Client: The target is the Ribonuclease R winged-helix domain-containing protein from Pseudomonadota, possibly just one domain of it, with this sequence: MGLAEHKREDRRLLILKALASENDYAISDMVIRSMLREYGHSESADTIRTDIAWLDEQGLVTSERVGVATVAIITDRGLDVANGHSIVPGVRRPRPGECNG

The starting minibinder is: SERKERDYKFRARFRVSDENNSRLLELLRDIAEESPNVDIEVTTEDGFVEVEISQRGGDDSLTEFVFVVKVLLQFLDFLRRKKEELKQ

Predicted starting complex, target first:
Amino acid sequence: MGLAEHKREDRRLLILKALASENDYAISDMVIRSMLREYGHSESADTIRTDIAWLDEQGLVTSERVGVATVAIITDRGLDVANGHSIVPGVRRPRPGECNG
Amino acid sequence: SERKERDYKFRARFRVSDENNSRLLELLRDIAEESPNVDIEVTTEDGFVEVEISQRGGDDSLTEFVFVVKVLLQFLDFLRRKKEELKQ
Repeated sequence: MGLAEHKREDRRLLILKALASENDYAISDMVIRSMLREYGHSESADTIRTDIAWLDEQGLVTSERVGVATVAIITDRGLDVANGHSIVPGVRRPRPGECNG
Repeated sequence: SERKERDYKFRARFRVSDENNSRLLELLRDIAEESPNVDIEVTTEDGFVEVEISQRGGDDSLTEFVFVVKVLLQFLDFLRRKKEELKQ
């Protein structure tokens, strides 16, 4: 697995984990981008929107527009992946202890 | 023309590190570019940041205002949670 592919898979898991940590399970693409910088993923807005679209296609999130922003909302399947209860190719697996629960 | 500018305002003042200040300003710039119906003013002094968000008017201005406030508070809470993780 190449470095770029590994970073993409890590980024996608981090998006799901961020969503799972919110009270309403929803975060806009602008905030996701800002959150990911804190984990070493300095990505363009287009990259983040592409990740959200990919996750939506897999049934792990849904998305909706609020003005010009895209808001991602995690699904039950997405929560299973974020917590390590399901595996989806293209998303990094959480390590033991990472999910704490 | 008649305008109901400033129907709602939100103001918050909080302490941030220099690193978090930079990240907050990046987010606020992105929001301002995509939120034509709100005004965002930022003042930085002595380790504090004051953000004022004002409704500007228009058909979606209240919805946009509430969304922008939510986004700010969501990101501030994230930064607080991240800081607590790093104390480990």

Consultant: Every structure and binding outcome discussed here is a computed prediction, not a measurement.

Client: The first trial is F78G, in the binder's second helix. What happens?

Consultant: It is predicted to be very harmful. F78 rests against M35, E38 and Y39 on a target helix, and with glycine there the binder has no reliable docked position. Glycine removes the whole side chain and favors helices poorly, so both lost packing and a looser helix could contribute.

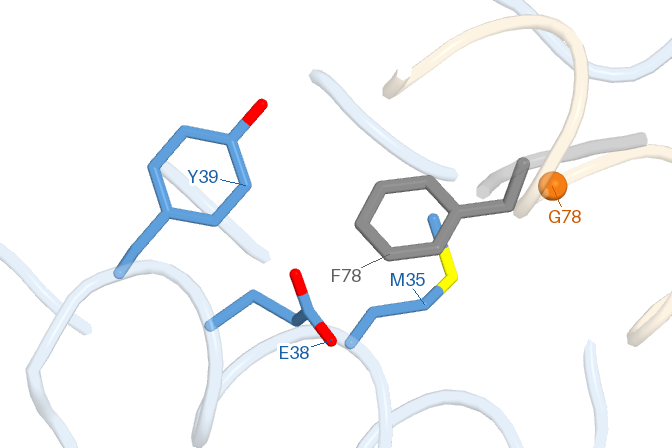
Binder substitution F78G near target M35, E38 and Y39, with the old side chain gray, the new one orange and target residues blue, as in all close-ups. The close-ups each come from a single predicted structure, whose polar contacts are dashed; the text counts only contacts that most of the models share.

Client: What about Q74V, one turn earlier?

Consultant: Here too the prediction is severe harm. Q74 hydrogen-bonds to the target's E22 and the backbone of A26, while lying against E22 and I27. Valine is shorter and has no amide to make those bonds, which may be why no convincing complex emerges.

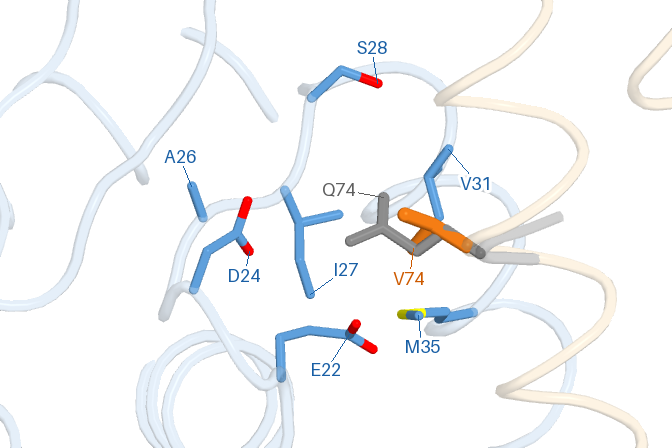
Q74V with target E22, D24, A26, I27, S28, V31 and M35.

Client: And R81K together with K82M, further along that helix?

Consultant: The pair is predicted to be harmful. R81 forms a salt bridge with target E22, whereas lysine hydrogen-bonds to the backbone of S21. K82 touches target E38 and Y39, but methionine keeps only E38. The binder's Q74 also loses its bond to E22, though F75 gains target V31. Weaker anchoring at E22 is a plausible cause, but neither substitution can be singled out.

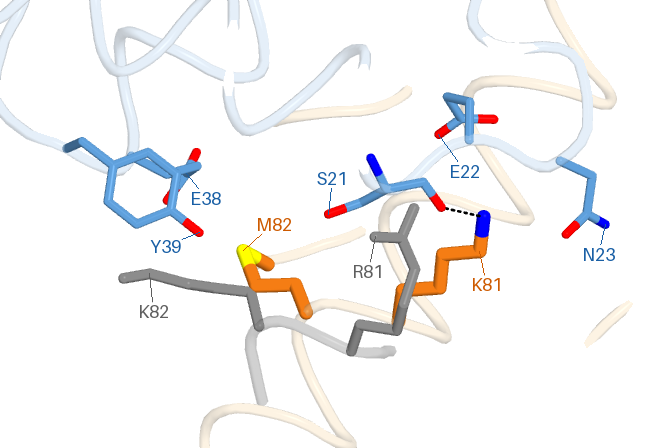
R81K and K82M with target S21, E22, N23, E38 and Y39.

Client: How does the binder take L27I in the first helix plus K70R in the second?

Consultant: Conservative as they are, together they come out harmful in the prediction. L27 contacts target M30 and V31, and isoleucine reaches only V31. Arginine preserves K70's salt bridge to target D24. Isoleucine's branching near the backbone may fit less well, but these small contact changes don't establish the cause.

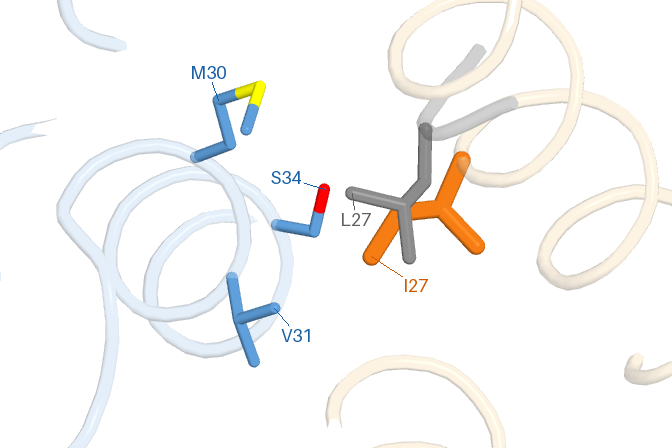
L27I with target M30, V31 and S34.

Client: Suppose the first helix gets E26A and L27A.

Consultant: That is predicted to be highly harmful, leaving the binder's placement uncertain. Alanine can reproduce neither E26's salt bridge to target R37 nor L27's hydrophobic contact with target M30 and V31. Both go at once, so their shares of the damage are unknown.

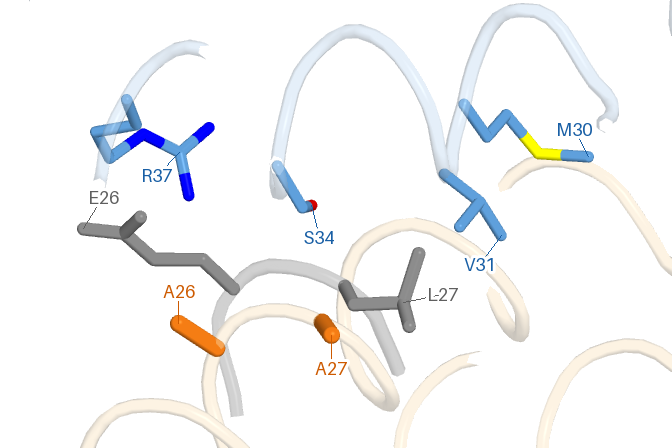
E26A and L27A with target M30, V31, S34 and R37.

Client: What does I31V do, in the same binder helix?

Consultant: It is predicted to be very helpful, and this design becomes the parent. Valine touches target M30 just as isoleucine does, and the binder's L27 gains contact with target S34. Removing a methyl group may let the helix settle closer, although the contacts only partly explain so large a gain.

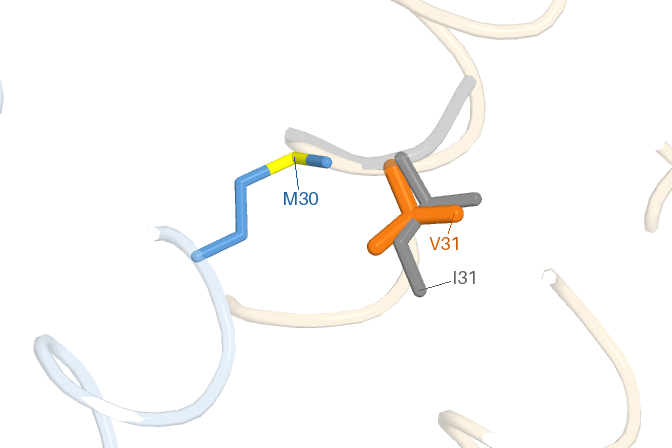
Binder I31V with target M30.

Client: Next come F67Y and E85D, toward opposite ends of the second helix.

Consultant: The predicted effect is strongly harmful. In the parent, F67 sits against target S28, M30 and A69; tyrosine keeps these and adds a hydrogen bond to S28. E85 only grazes target Y39, aspartate makes no lasting contact, and the binder's K82 loses Y39 too. The hydroxyl may be costly to bury, or aspartate may unsettle the helix end. Either way, an added hydrogen bond doesn't guarantee a better design.

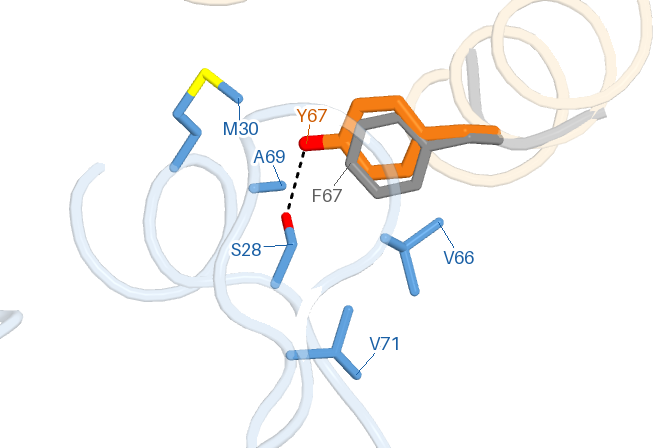
F67Y with target S28, M30, V66, A69 and V71.

Client: How about E26H on its own?

Consultant: It is predicted to be harmless, with no clear gain, so the parent stays. Histidine replaces the salt bridge to target R37 with a hydrogen bond. A negative charge seems dispensable at this position, at least when a polar contact remains.

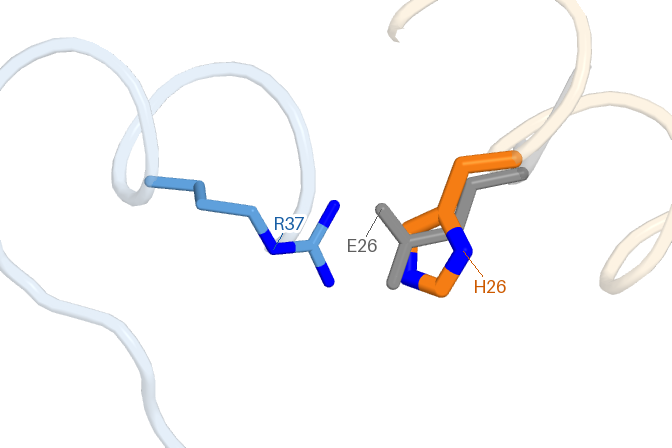
E26H with target R37.

Client: And K82Y?

Consultant: Substantial harm is predicted. Lysine lies along target E38 and Y39, while tyrosine merely brushes Y39. Elsewhere, binder L27 loses target S34 and binder F75 loses target M35. A rigid ring may be unable to follow the surface as a flexible lysine does, and it also removes a positive charge near E38.

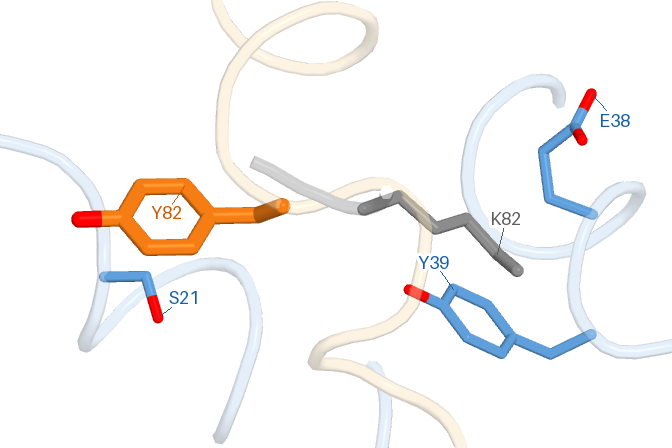
K82Y with target S21, E38 and Y39.

Client: What comes of F67L with V71M, a turn apart on the binder's second helix?

Consultant: This combination is predicted to be helpful and becomes the parent, retaining I31V. Leucine trades F67's contacts with target S28, M30 and A69 for V66. Methionine keeps the valine's contact with target V31 and extends to M30. Binder F75 gains target V31 as Q74 gives it up. The shorter and longer side chains may share this hydrophobic surface better, though the credit belongs to the pair.

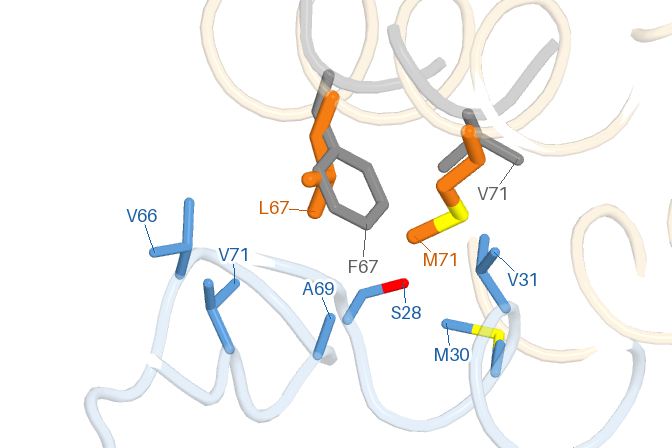
Binder F67L and V71M with target S28, M30, V31, V66, A69 and V71.

Client: Where does F75N, in the middle of that helix, leave the design?

Consultant: Behind the parent, as it is predicted to be harmful. F75 covers target V31, S34 and M35, while asparagine offers only a hydrogen bond to S34. The binder's E19 also ends up near target E38, a like charge. The polar bond apparently can't repay the lost hydrophobic packing.

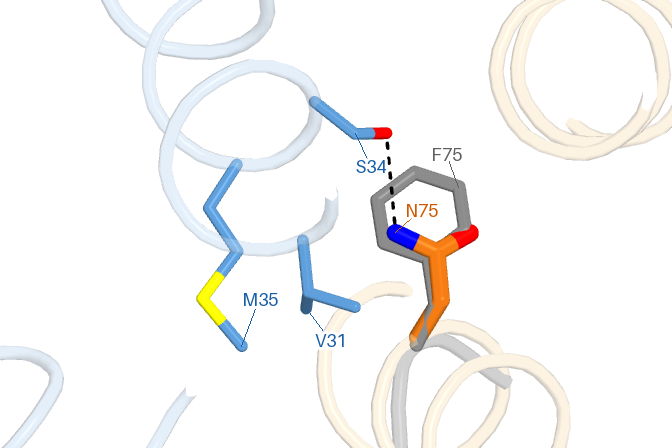
F75N with target V31, S34 and M35.

Client: What if E26H is combined with F10Y, in the binder's first strand?

Consultant: The prediction calls them harmless, and neither is carried forward. Position 10 has no persistent target contact with either ring. H26 still leans on target R37 but lacks the glutamate's salt bridge, again suggesting that this charge pair is optional.

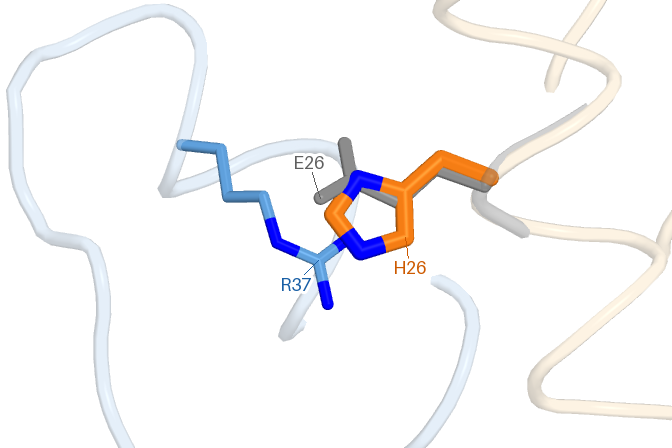
E26H with target R37.

Client: How does F75H fare?

Consultant: Histidine is predicted to be harmful here. It touches and hydrogen-bonds to target S34, but gives up phenylalanine's contacts with target V31 and M35. Binder K82 loses target E38, and binder E19 approaches that same acidic residue. Taken with asparagine, this suggests that position 75 needs hydrophobicity, and that a ring alone is insufficient.

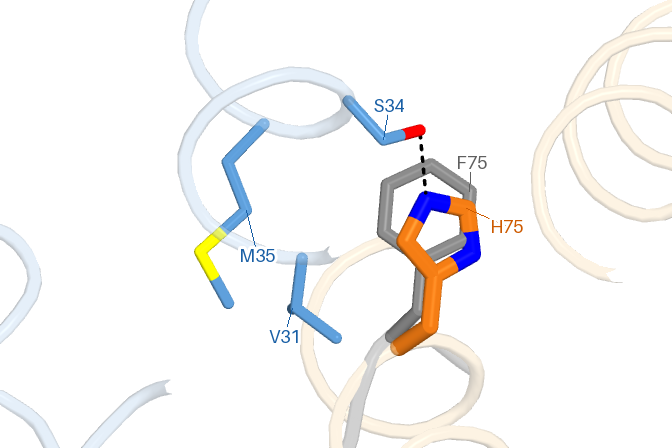
F75H with target V31, S34 and M35.

Client: And L27F, back in the first helix?

Consultant: That looks harmless in the prediction, and the parent is unchanged. Phenylalanine keeps leucine's contacts with target V31 and S34 but drops M30, while target V31 exchanges binder F75 for Q74. There seems to be room for a larger hydrophobic residue, and losing M30 is probably not the whole explanation for the earlier L27I and K70R result.

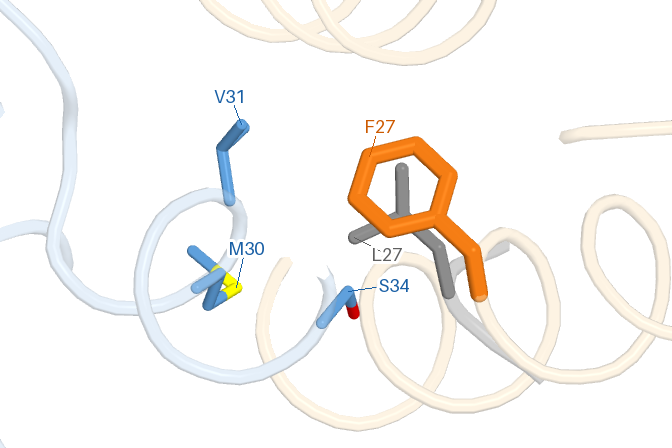
L27F with target M30, V31 and S34.

Client: Consider L27T with F78Y, one in each helix.

Consultant: Together they are predicted to be markedly harmful. Threonine touches and hydrogen-bonds to target S34 but abandons target M30 and V31. Tyrosine keeps target M35 and E38, bonds to M35's backbone and loses Y39. Binder K82 also gains a bond to the backbone of target E38. The new hydrogen bonds seem a poor exchange for nonpolar contact, though either substitution could be responsible.

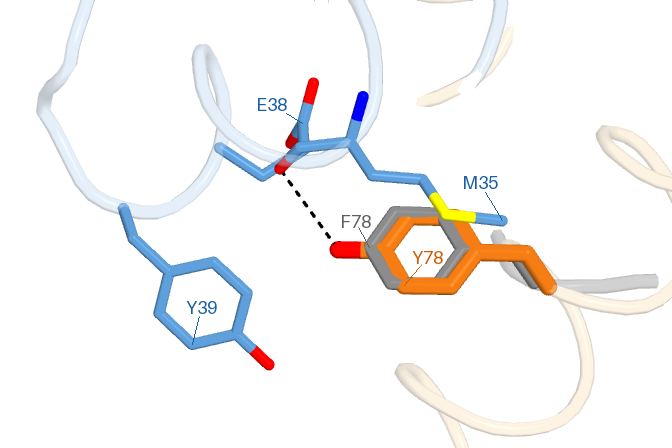
F78Y with target M35, E38 and Y39.

Client: What is the verdict on the binder's M71Q?

Consultant: Harmless, by prediction, and methionine stays. Glutamine loses target M30, keeps target V31, and both touches and hydrogen-bonds to S28. Its similar length probably preserves enough packing while the amide finds a partner, so this position tolerates polarity better than 75 appears to.

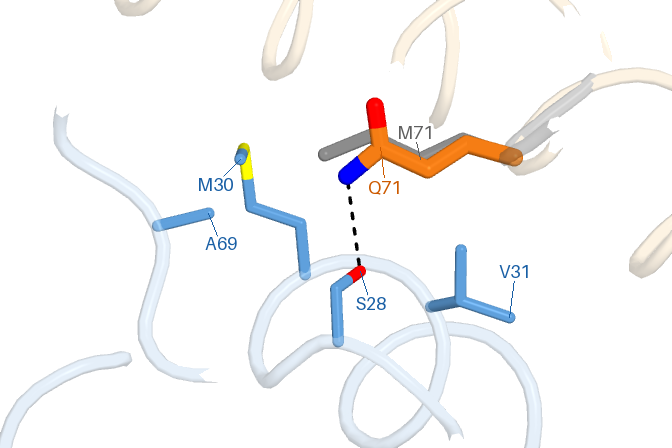
M71Q with target S28, M30, V31 and A69.

Client: What about F78L?

Consultant: It is predicted to be very harmful. Leucine holds on to target M35 but misses E38 and Y39, and binder F75 loses M35. Binder E19 and D77 come close to the like charges of target E38 and E22, respectively, while R81 gains a bond to the backbone of target S21. Hydrophobicity alone seems inadequate here; phenylalanine's reach and flat face probably matter.

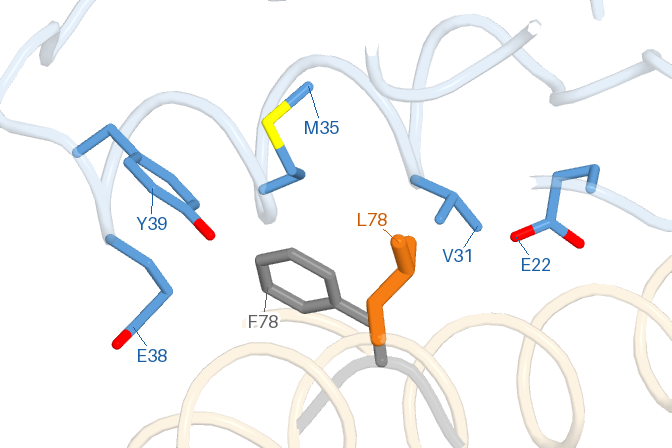
F78L with target E22, V31, M35, E38 and Y39.

Client: And K70W, in the second helix?

Consultant: The change is predicted to be harmless, leaving the parent in place. Tryptophan gives up the salt bridge to target D24 and instead lies against target A26, I27 and V71. Binder L67 gains target A69, and binder M71 gains target S28. The added packing plausibly offsets the lost charge pair.

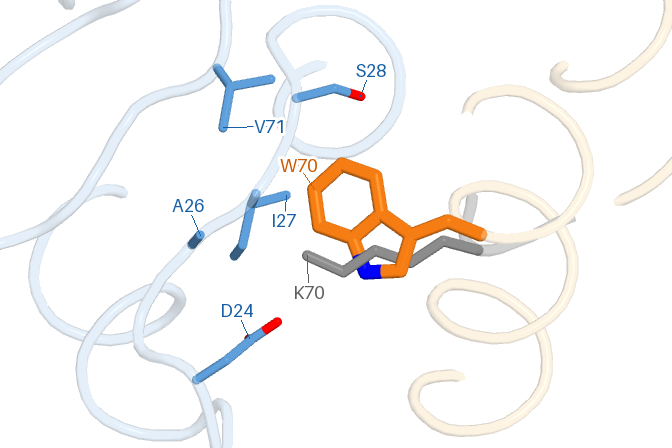
K70W with target D24, A26, I27, S28 and V71.

Client: Which design is best overall?

Consultant: The one carrying I31V, F67L and V71M. It is predicted to be far better than the start, with a confidently modelled interface: SERKERDYKFRARFRVSDENNSRLLELLRDVAEESPNVDIEVTTEDGFVEVEISQRGGDDSLTEFVLVVKMLLQFLDFLRRKKEELKQ

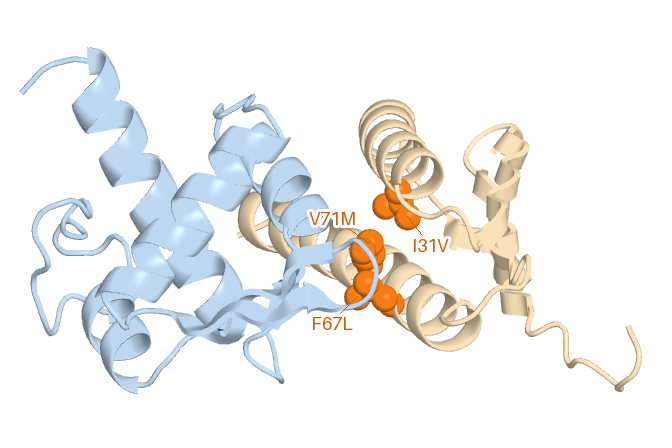
The final complex, with the target pale blue, the binder pale orange and side chains that differ from the start as orange spheres.

Client: So what does this target want from a binder?

Consultant: The predictions favor hydrophobic cover for the target helix running from M30 to Y39. On the binder, that means phenylalanine at 75 and 78, leucine or phenylalanine at 27, and valine over isoleucine at 31. Leucine at 67 with methionine at 71 is favored as a pair, and glutamine also serves at 71.

Polar contacts matter selectively. The predictions favor Q74, whose amide engages target E22 and the A26 backbone, and flexible K82 beside target E38 and Y39. R81's salt bridge to target E22 may contribute, but it is never changed alone. Binder positions 26 and 70 are more forgiving, accepting histidine and tryptophan in place of their salt bridges.

They disfavor smaller side chains at 78, polar ones at 75, valine at 74 and tyrosine at 82. More generally, they warn against giving up packing around target V31, M35 and Y39 merely to gain a hydrogen bond.